# Mutating a minibinder against a DUF3127 domain-containing protein

The target is a DUF3127 domain-containing protein from Bacteroidota.

Target sequence: MAFELTGKLIVKEDTVKISDRFQKREFVIDVPNEKNPEWNDTIKFQITQDRVDLIEPFNIGEDVKVAFNIRGKKWERDGRVNYFTNLEAWKIDKAGGGAGNAPSGAPMPDQLEELPPEEGGDDFPF

Starting binder: NEEENDRFLERLFLRFMNIIFDMAQYYAEKGRSEELKEDLREAIREFLEGNRAKLLELAKKNPRLRRKVRRMFRELYEEAREIVKKYFSQ

Computed backbone of the complex, before any changes:
């Protein structure tokens, strides 16, 4: 389900390369509480792969409108359970001027050809 | 402080588990299990290397912490295998 939030950009992290082929970037917006304007929510988003540059044109302090999906995952092993919830941004616009302008954009940068890194087996380093 | 060391390891583990799931989602949408498997190995290796000094320090301080570090990486590799098997088994 697609969602949208508007707020002030307060954190813009650097892009982190997880591997040669996978990268991720995080940012945070400060969202006003309409019913209690003295209480804002600080909301962290992530962007992956080719989309990591979406936040680049925006500066700390600017109001932005973020379109995102909510992703949820469960990890469970030996009675230990964790639930992960991530807000994955797919469109970012300057707020205050207009409605969000979503290019119909399914995403794919696409020139992700297969490069076969062949490395090790399933050996464990410890 | 041993409690602080335990919290550090737990937060580090969970942060990296979340990353593995992000990678899995991306590659599942692409249908490329071999790329996922190799990228997971590389990601775990880079994670180990980026945290090597701190993890070795903790492992030397306390046998219990050493066992937790070993368990963490064993579990990461096991989860990587399960993700590849689940999404891309033929």
């Amino acid at each position: 389900m697609a969602f949208e939030l508007t707020g002030k950009l307060i954190v813009k992290e650097d892009t982190v390369k997880i591997s040669d082929r996978f990268q991720k970037r995080e940012f945070v917006i400060d969202v006003p509480n309409e019913k209690n304007p003295e209480w804002n929510d600080t909301i962290k988003f992530q962007i992956t792969q080719d989309r990591v540059d979406l936040i680049e044109p925006f500066n700390i302090g600017e109001d932005v409108k973020v379109a995102f999906n909510i992703r949820g995952k469960k990890w469970e092993r030996d009675g230990r359970v964790n639930y992960f919830t991530n807000l994955e941004a797919w469109k970012i616009d300057k707020a205050g001027g207009g409605a969000g302008n979503a290019p119909s954009g399914a995403p794919m940068p696409d020139q992700l050809e297969e490069l076969p890194p062949e490395e090790g087996g399933d050996d464990f380093p410890f | 402080n041993e409690e602080e060391n335990d919290r550090f390891l737990e937060r580090l583990f969970l942060r990296f588990m979340n990353i593995i799931f992000d990678m899995a989602q991306y590659y599942a949408e692409k249908g490329r299990s071999e790329e996922l498997k190799e990228d997971l190995r590389e990601a775990i290796r880079e994670f180990l290397e980026g945290n090597r000094a701190k993890l070795l320090e903790l492992a030397k301080k306390n046998p219990r912490l050493r066992r937790k570090v070993r368990r963490m990486f064993r579990e990461l590799y096991e989860e990587a295998r399960e993700i590849v098997k689940k999404y891309f088994s033929q």

No experiment stands behind these structures or binding outcomes; all are computed predictions.

## Mutant 1: N18→L and E38→R

Introduced into the starting binder, N18→L and E38→R are a large setback for predicted binding, leaving no reliable pose. On helix 1, N18 rests against target F84 and hydrogen-bonds to target N86, a bond leucine cannot make. E38, on helix 2, has no stable contact. The lost bond is the likelier culprit, though neither mutation is isolated.

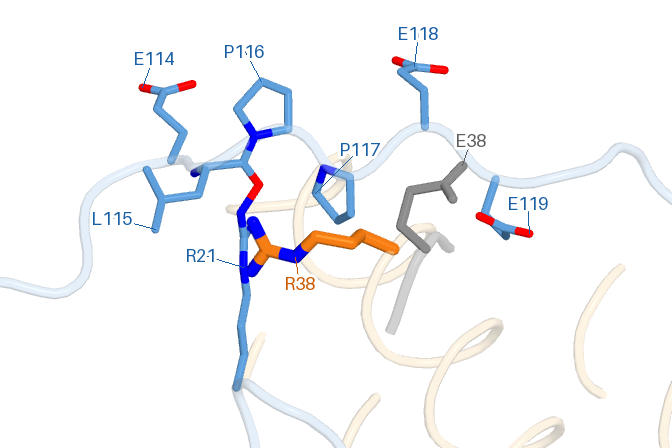
E38→R near target R21 and E114–E119, with the old side chain gray, the new one orange and target residues blue. In every panel, a dashed line is a polar contact in that particular model; only those that persist from model to model count as bonds in the text.

## Mutant 2: N18→R and I19→M

With N18→R and I19→M, predicted binding heads sharply downward, again without a credible pose. I19 normally leans on target I18, so two contacts are at stake. Since both leucine and arginine at binder position 18 accompany a collapse, I suspect this spot needs a small polar side chain.

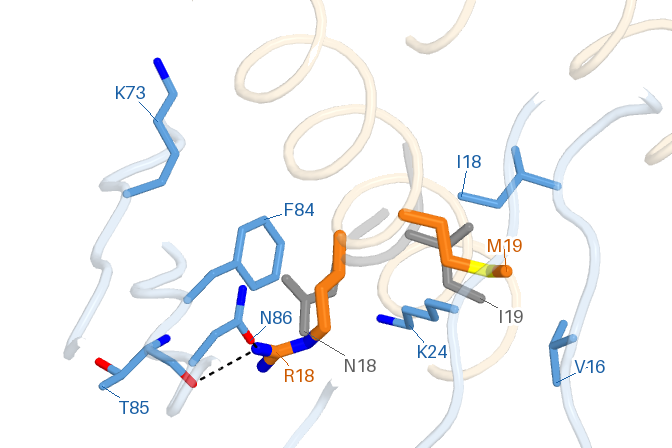
N18→R and I19→M near target I18, K24, F84 and N86.

## Mutant 3: E46→R

The takeaway for E46→R is that predicted binding improves. On helix 2, the glutamate only grazes target I18. Arginine forms a salt bridge with target D20, lies against S19 and hydrogen-bonds to the K17 backbone. The pose shifts, bringing binder A43 onto target I18. A long positive side chain seems well suited to this acidic turn, and the mutant becomes the best design so far.

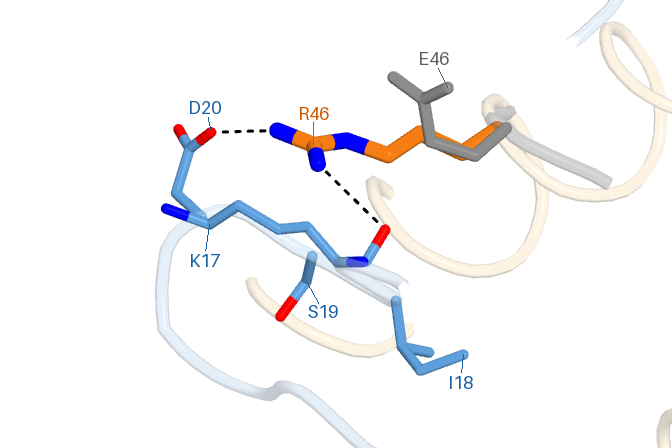
E46→R beside target K17, I18, S19 and D20.

## Mutant 4: F13→M and E49→R

Added to the best design so far, F13→M and E49→R are neutral for predicted binding and are not kept. Methionine covers target W75 as phenylalanine does, suggesting that an aromatic ring is optional here. Neither side chain at binder position 49 holds a contact.

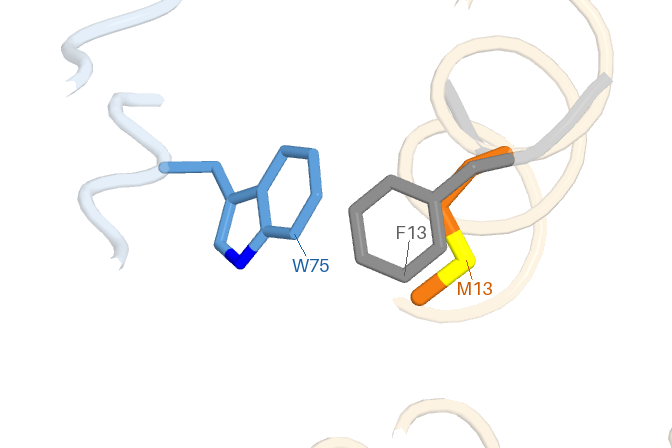
F13→M against target W75.

## Mutant 5: E49→L

For E49→L, predicted binding moves neither way. Leucine, like glutamate, finds no lasting partner on the target, which probably explains the indifference. E49 stays.

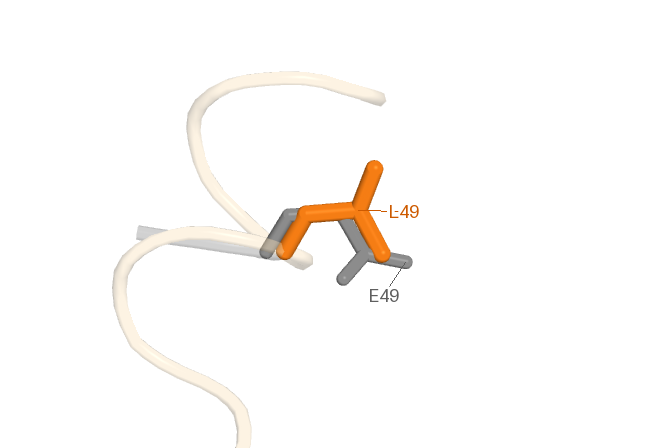
E49→L, with no target residue near enough to draw.

## Mutant 6: R70→Q and Y77→I

With R70→Q and Y77→I on helix 3, predicted binding holds steady. Position 70 has no stable contact before or after, while isoleucine gives up the tyrosine's contact with target F124. That contact with the target's tail appears dispensable. Neither mutation is kept.

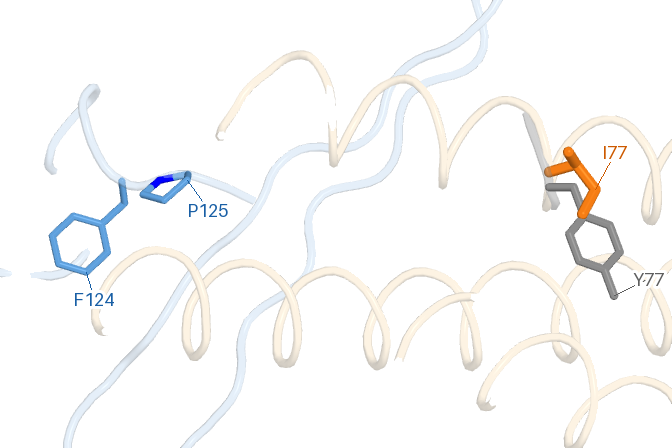
Y77→I near target F124 and P125.

## Mutant 7: M23→Q and Q25→L

Together, M23→Q and Q25→L make a neutral change to predicted binding. Glutamine at 23 keeps methionine's contact with target F22 but loses target I18, and leucine at 25 lets go of target K73. These helix 1 contacts seem to have some slack. The pair is set aside.

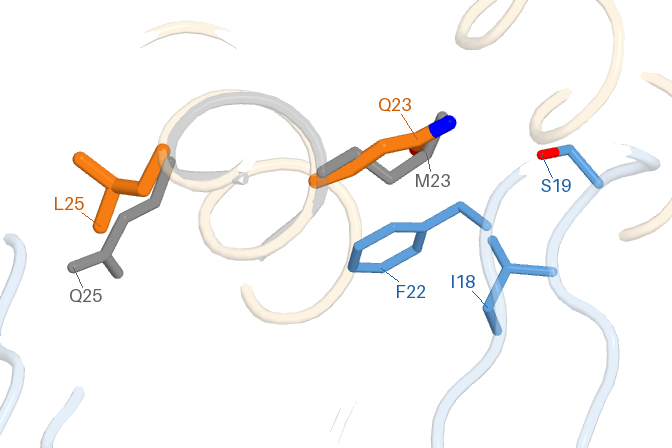
M23→Q and Q25→L, with target I18, S19 and F22.

## Mutant 8: A43→F

A43→F sends predicted binding in no particular direction. Both side chains touch target I18, so the ring adds bulk without finding a new partner. Alanine stays.

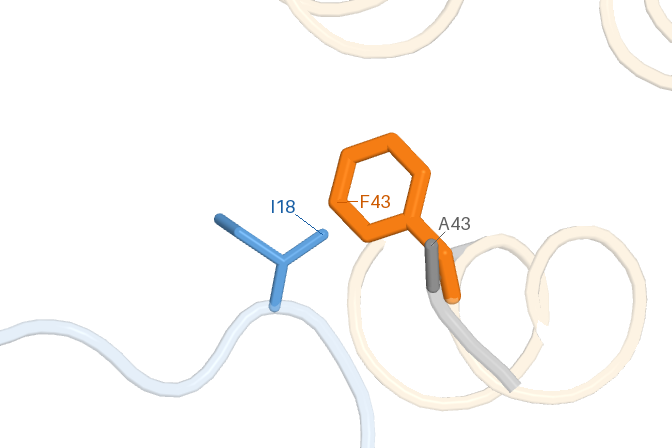
A43→F against target I18.

## Mutant 9: M23→F and E42→V

For M23→F and E42→V, predicted binding deteriorates. Phenylalanine adds target S19 to methionine's contacts with I18 and F22. Valine keeps glutamate's contact with target S19 and removes a negative charge near D20. Both look reasonable, but the pose shifts and binder D39 loses target S19 and R21, which may be the cost. The pair is dropped.

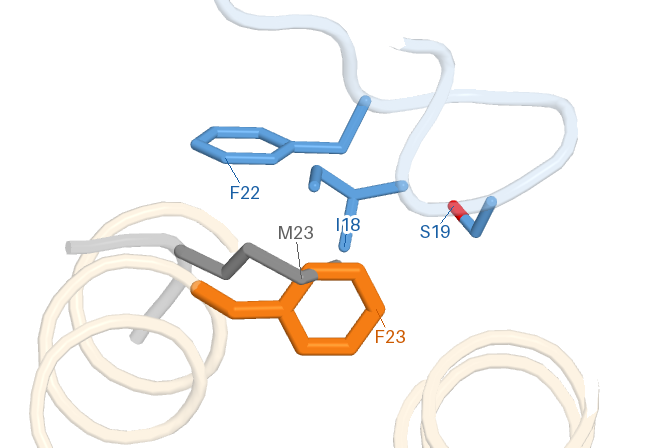
M23→F beside target I18, S19 and F22.

## Mutant 10: M17→S and E42→F

Introducing M17→S and E42→F is a severe predicted setback, with no dependable pose. Serine is probably too small and polar to replace methionine against target F84, and phenylalanine puts a bulky ring beside target S19 and D20. Either could be responsible, and neither is kept.

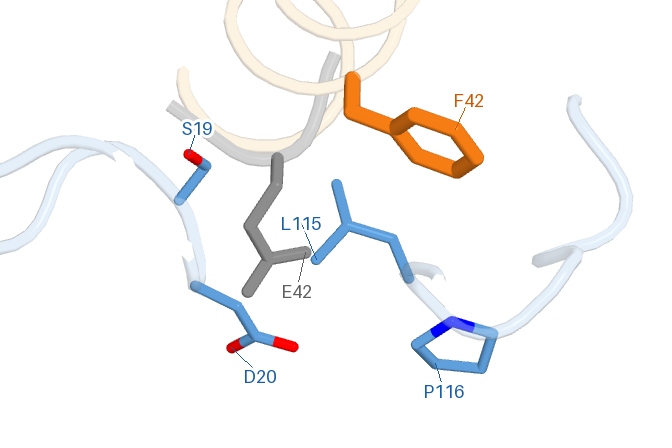
E42→F near target S19, D20, L115 and P116.

## Mutant 11: F13→M and Y87→R

Under F13→M and Y87→R, predicted binding stays level. Methionine again covers target W75. At the end of helix 3, tyrosine only brushes target K73 and arginine makes no stable contact, so little seems at stake. The best design so far stands.

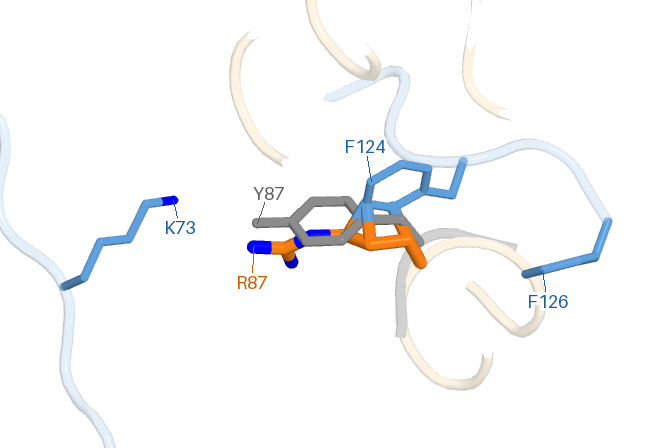
Y87→R near target K73, F124 and F126.

## Mutant 12: M17→Q and L56→I

With M17→Q and L56→I, predicted binding worsens. Glutamine touches target W75 instead of F84, and the shifted pose takes binder F13 off W75 and L14 off both rings. Position 56 has no steady contact either way. Alongside the serine result, this suggests that position 17 should remain hydrophobic. Both mutations are discarded.

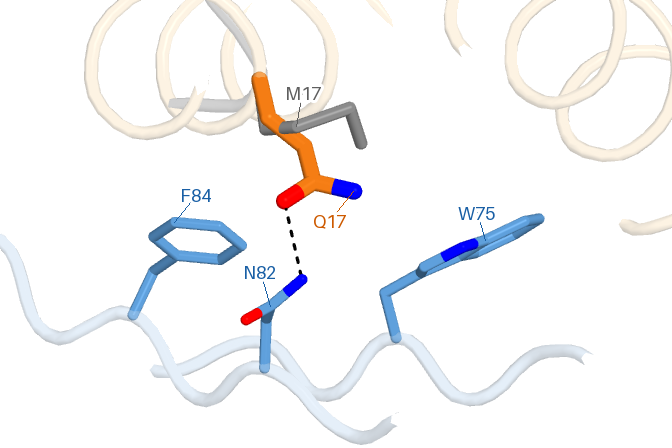
M17→Q near target W75, N82 and F84.

## Mutant 13: L14→F and D39→F

The combination of L14→F and D39→F is a setback for predicted binding. F14 keeps leucine's partners, target W75, N82 and F84. F39 still touches target R21 but cannot form aspartate's salt bridge, and binder R46 loses its backbone hydrogen bond as the pose moves. I suspect the missing charge, though crowding at 14 could contribute. Neither is carried forward.

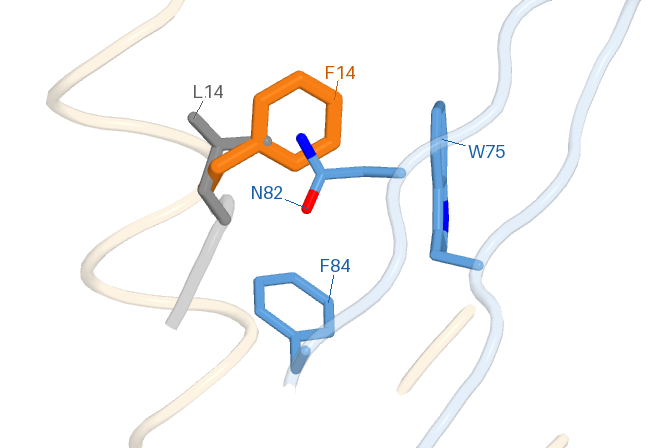
L14→F against target W75, N82 and F84.

## Mutant 14: Y26→T and E49→R

For Y26→T and E49→R, the predicted direction is upward. Threonine keeps tyrosine's packing on target F22 and Q49 but hydrogen-bonds to target R71 instead of Q49. The pose shifts, and binder D22 gains a salt bridge with that arginine. R49 merely skims target E118 and was part of a neutral mutant earlier, so the smaller residue at 26 is the likelier cause. This is now the best design so far.

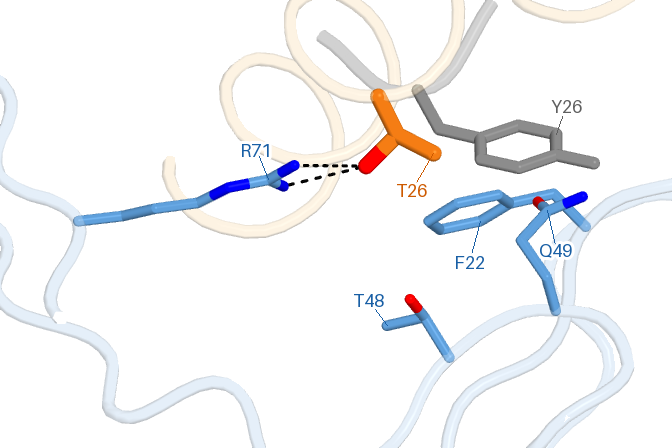
Y26→T among target F22, T48, Q49 and R71.

## Mutant 15: F21→Y

With F21→Y, predicted binding is essentially unchanged. The ring still lies on target K73 and W75 but loses F84, and the hydroxyl finds no hydrogen bond. Phenylalanine stays.

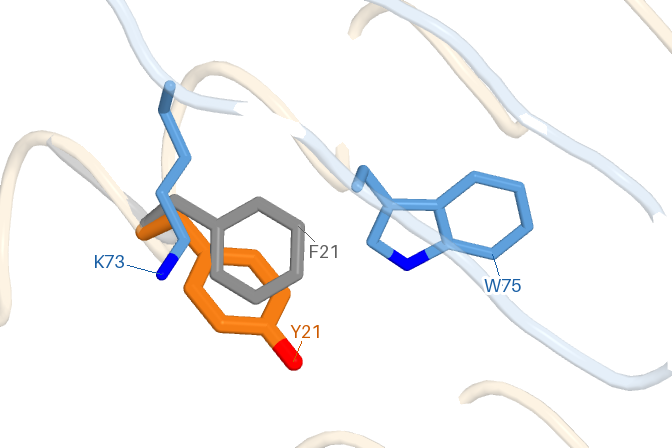
F21→Y against target K73 and W75.

## Mutant 16: D22→Q and K86→E

The takeaway for D22→Q and K86→E is better predicted binding. Aspartate at 22 bonds to target Q46 and R71 but sits near the negative E88. Glutamine trades those contacts for hydrogen bonds to target K24 and E88, and packs on N86. At binder position 86, glutamate turns a like-charge encounter with target K73 into a salt bridge. Each plausibly relieves repulsion, though their shares cannot be separated. Both are kept.

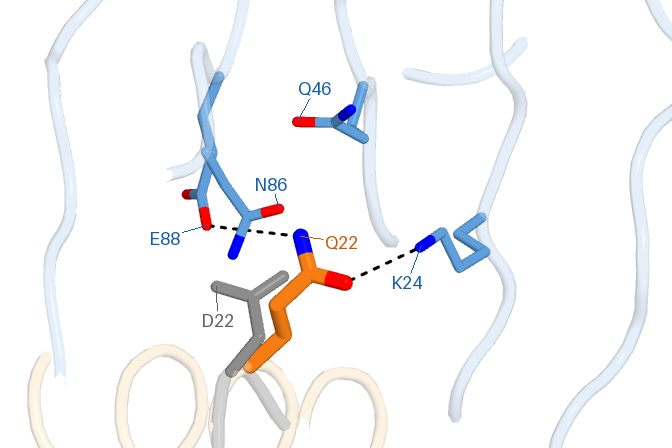
D22→Q among target K24, Q46, N86 and E88.

## The overall best design

Mutant 16 is the overall best, carrying D22→Q, Y26→T, E46→R, E49→R and K86→E. It has a confidently modelled interface and is predicted to bind far better than the start.

Final binder: NEEENDRFLERLFLRFMNIIFQMAQTYAEKGRSEELKEDLREAIRRFLRGNRAKLLELAKKNPRLRRKVRRMFRELYEEAREIVKEYFSQ

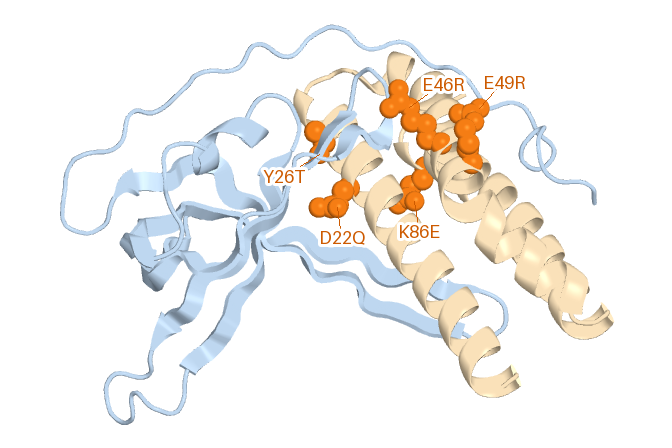
The final complex, with the target pale blue, the binder pale orange and mutated side chains as orange spheres.

## What this target wants

The predictions favor a hydrophobic face on helix 1, with binder positions 13, 14, 17 and 21 covering target W75 and F84, and 19 and 23 meeting target I18 and F22. Beside it they favor small or uncharged polar residues: N18 bonding to target N86, Q22 between target K24 and E88, and a compact T26.

Around that core, they favor complementary charges: binder R46 at target D20, D39 at target R21, and E86 at target K73. Only R46 is supported by a single mutation. The final model also places helix 3 glutamates against target R77 and R80, and binder F73 against the tail's F124 and F126, though neither feature is tested directly.

Extra aromatic bulk at 14, 23, 39 or 43 brings no predicted gain. Judging from paired mutations, the changes to avoid are replacing N18, making position 17 polar, and swapping D39 or E42 for hydrophobic residues.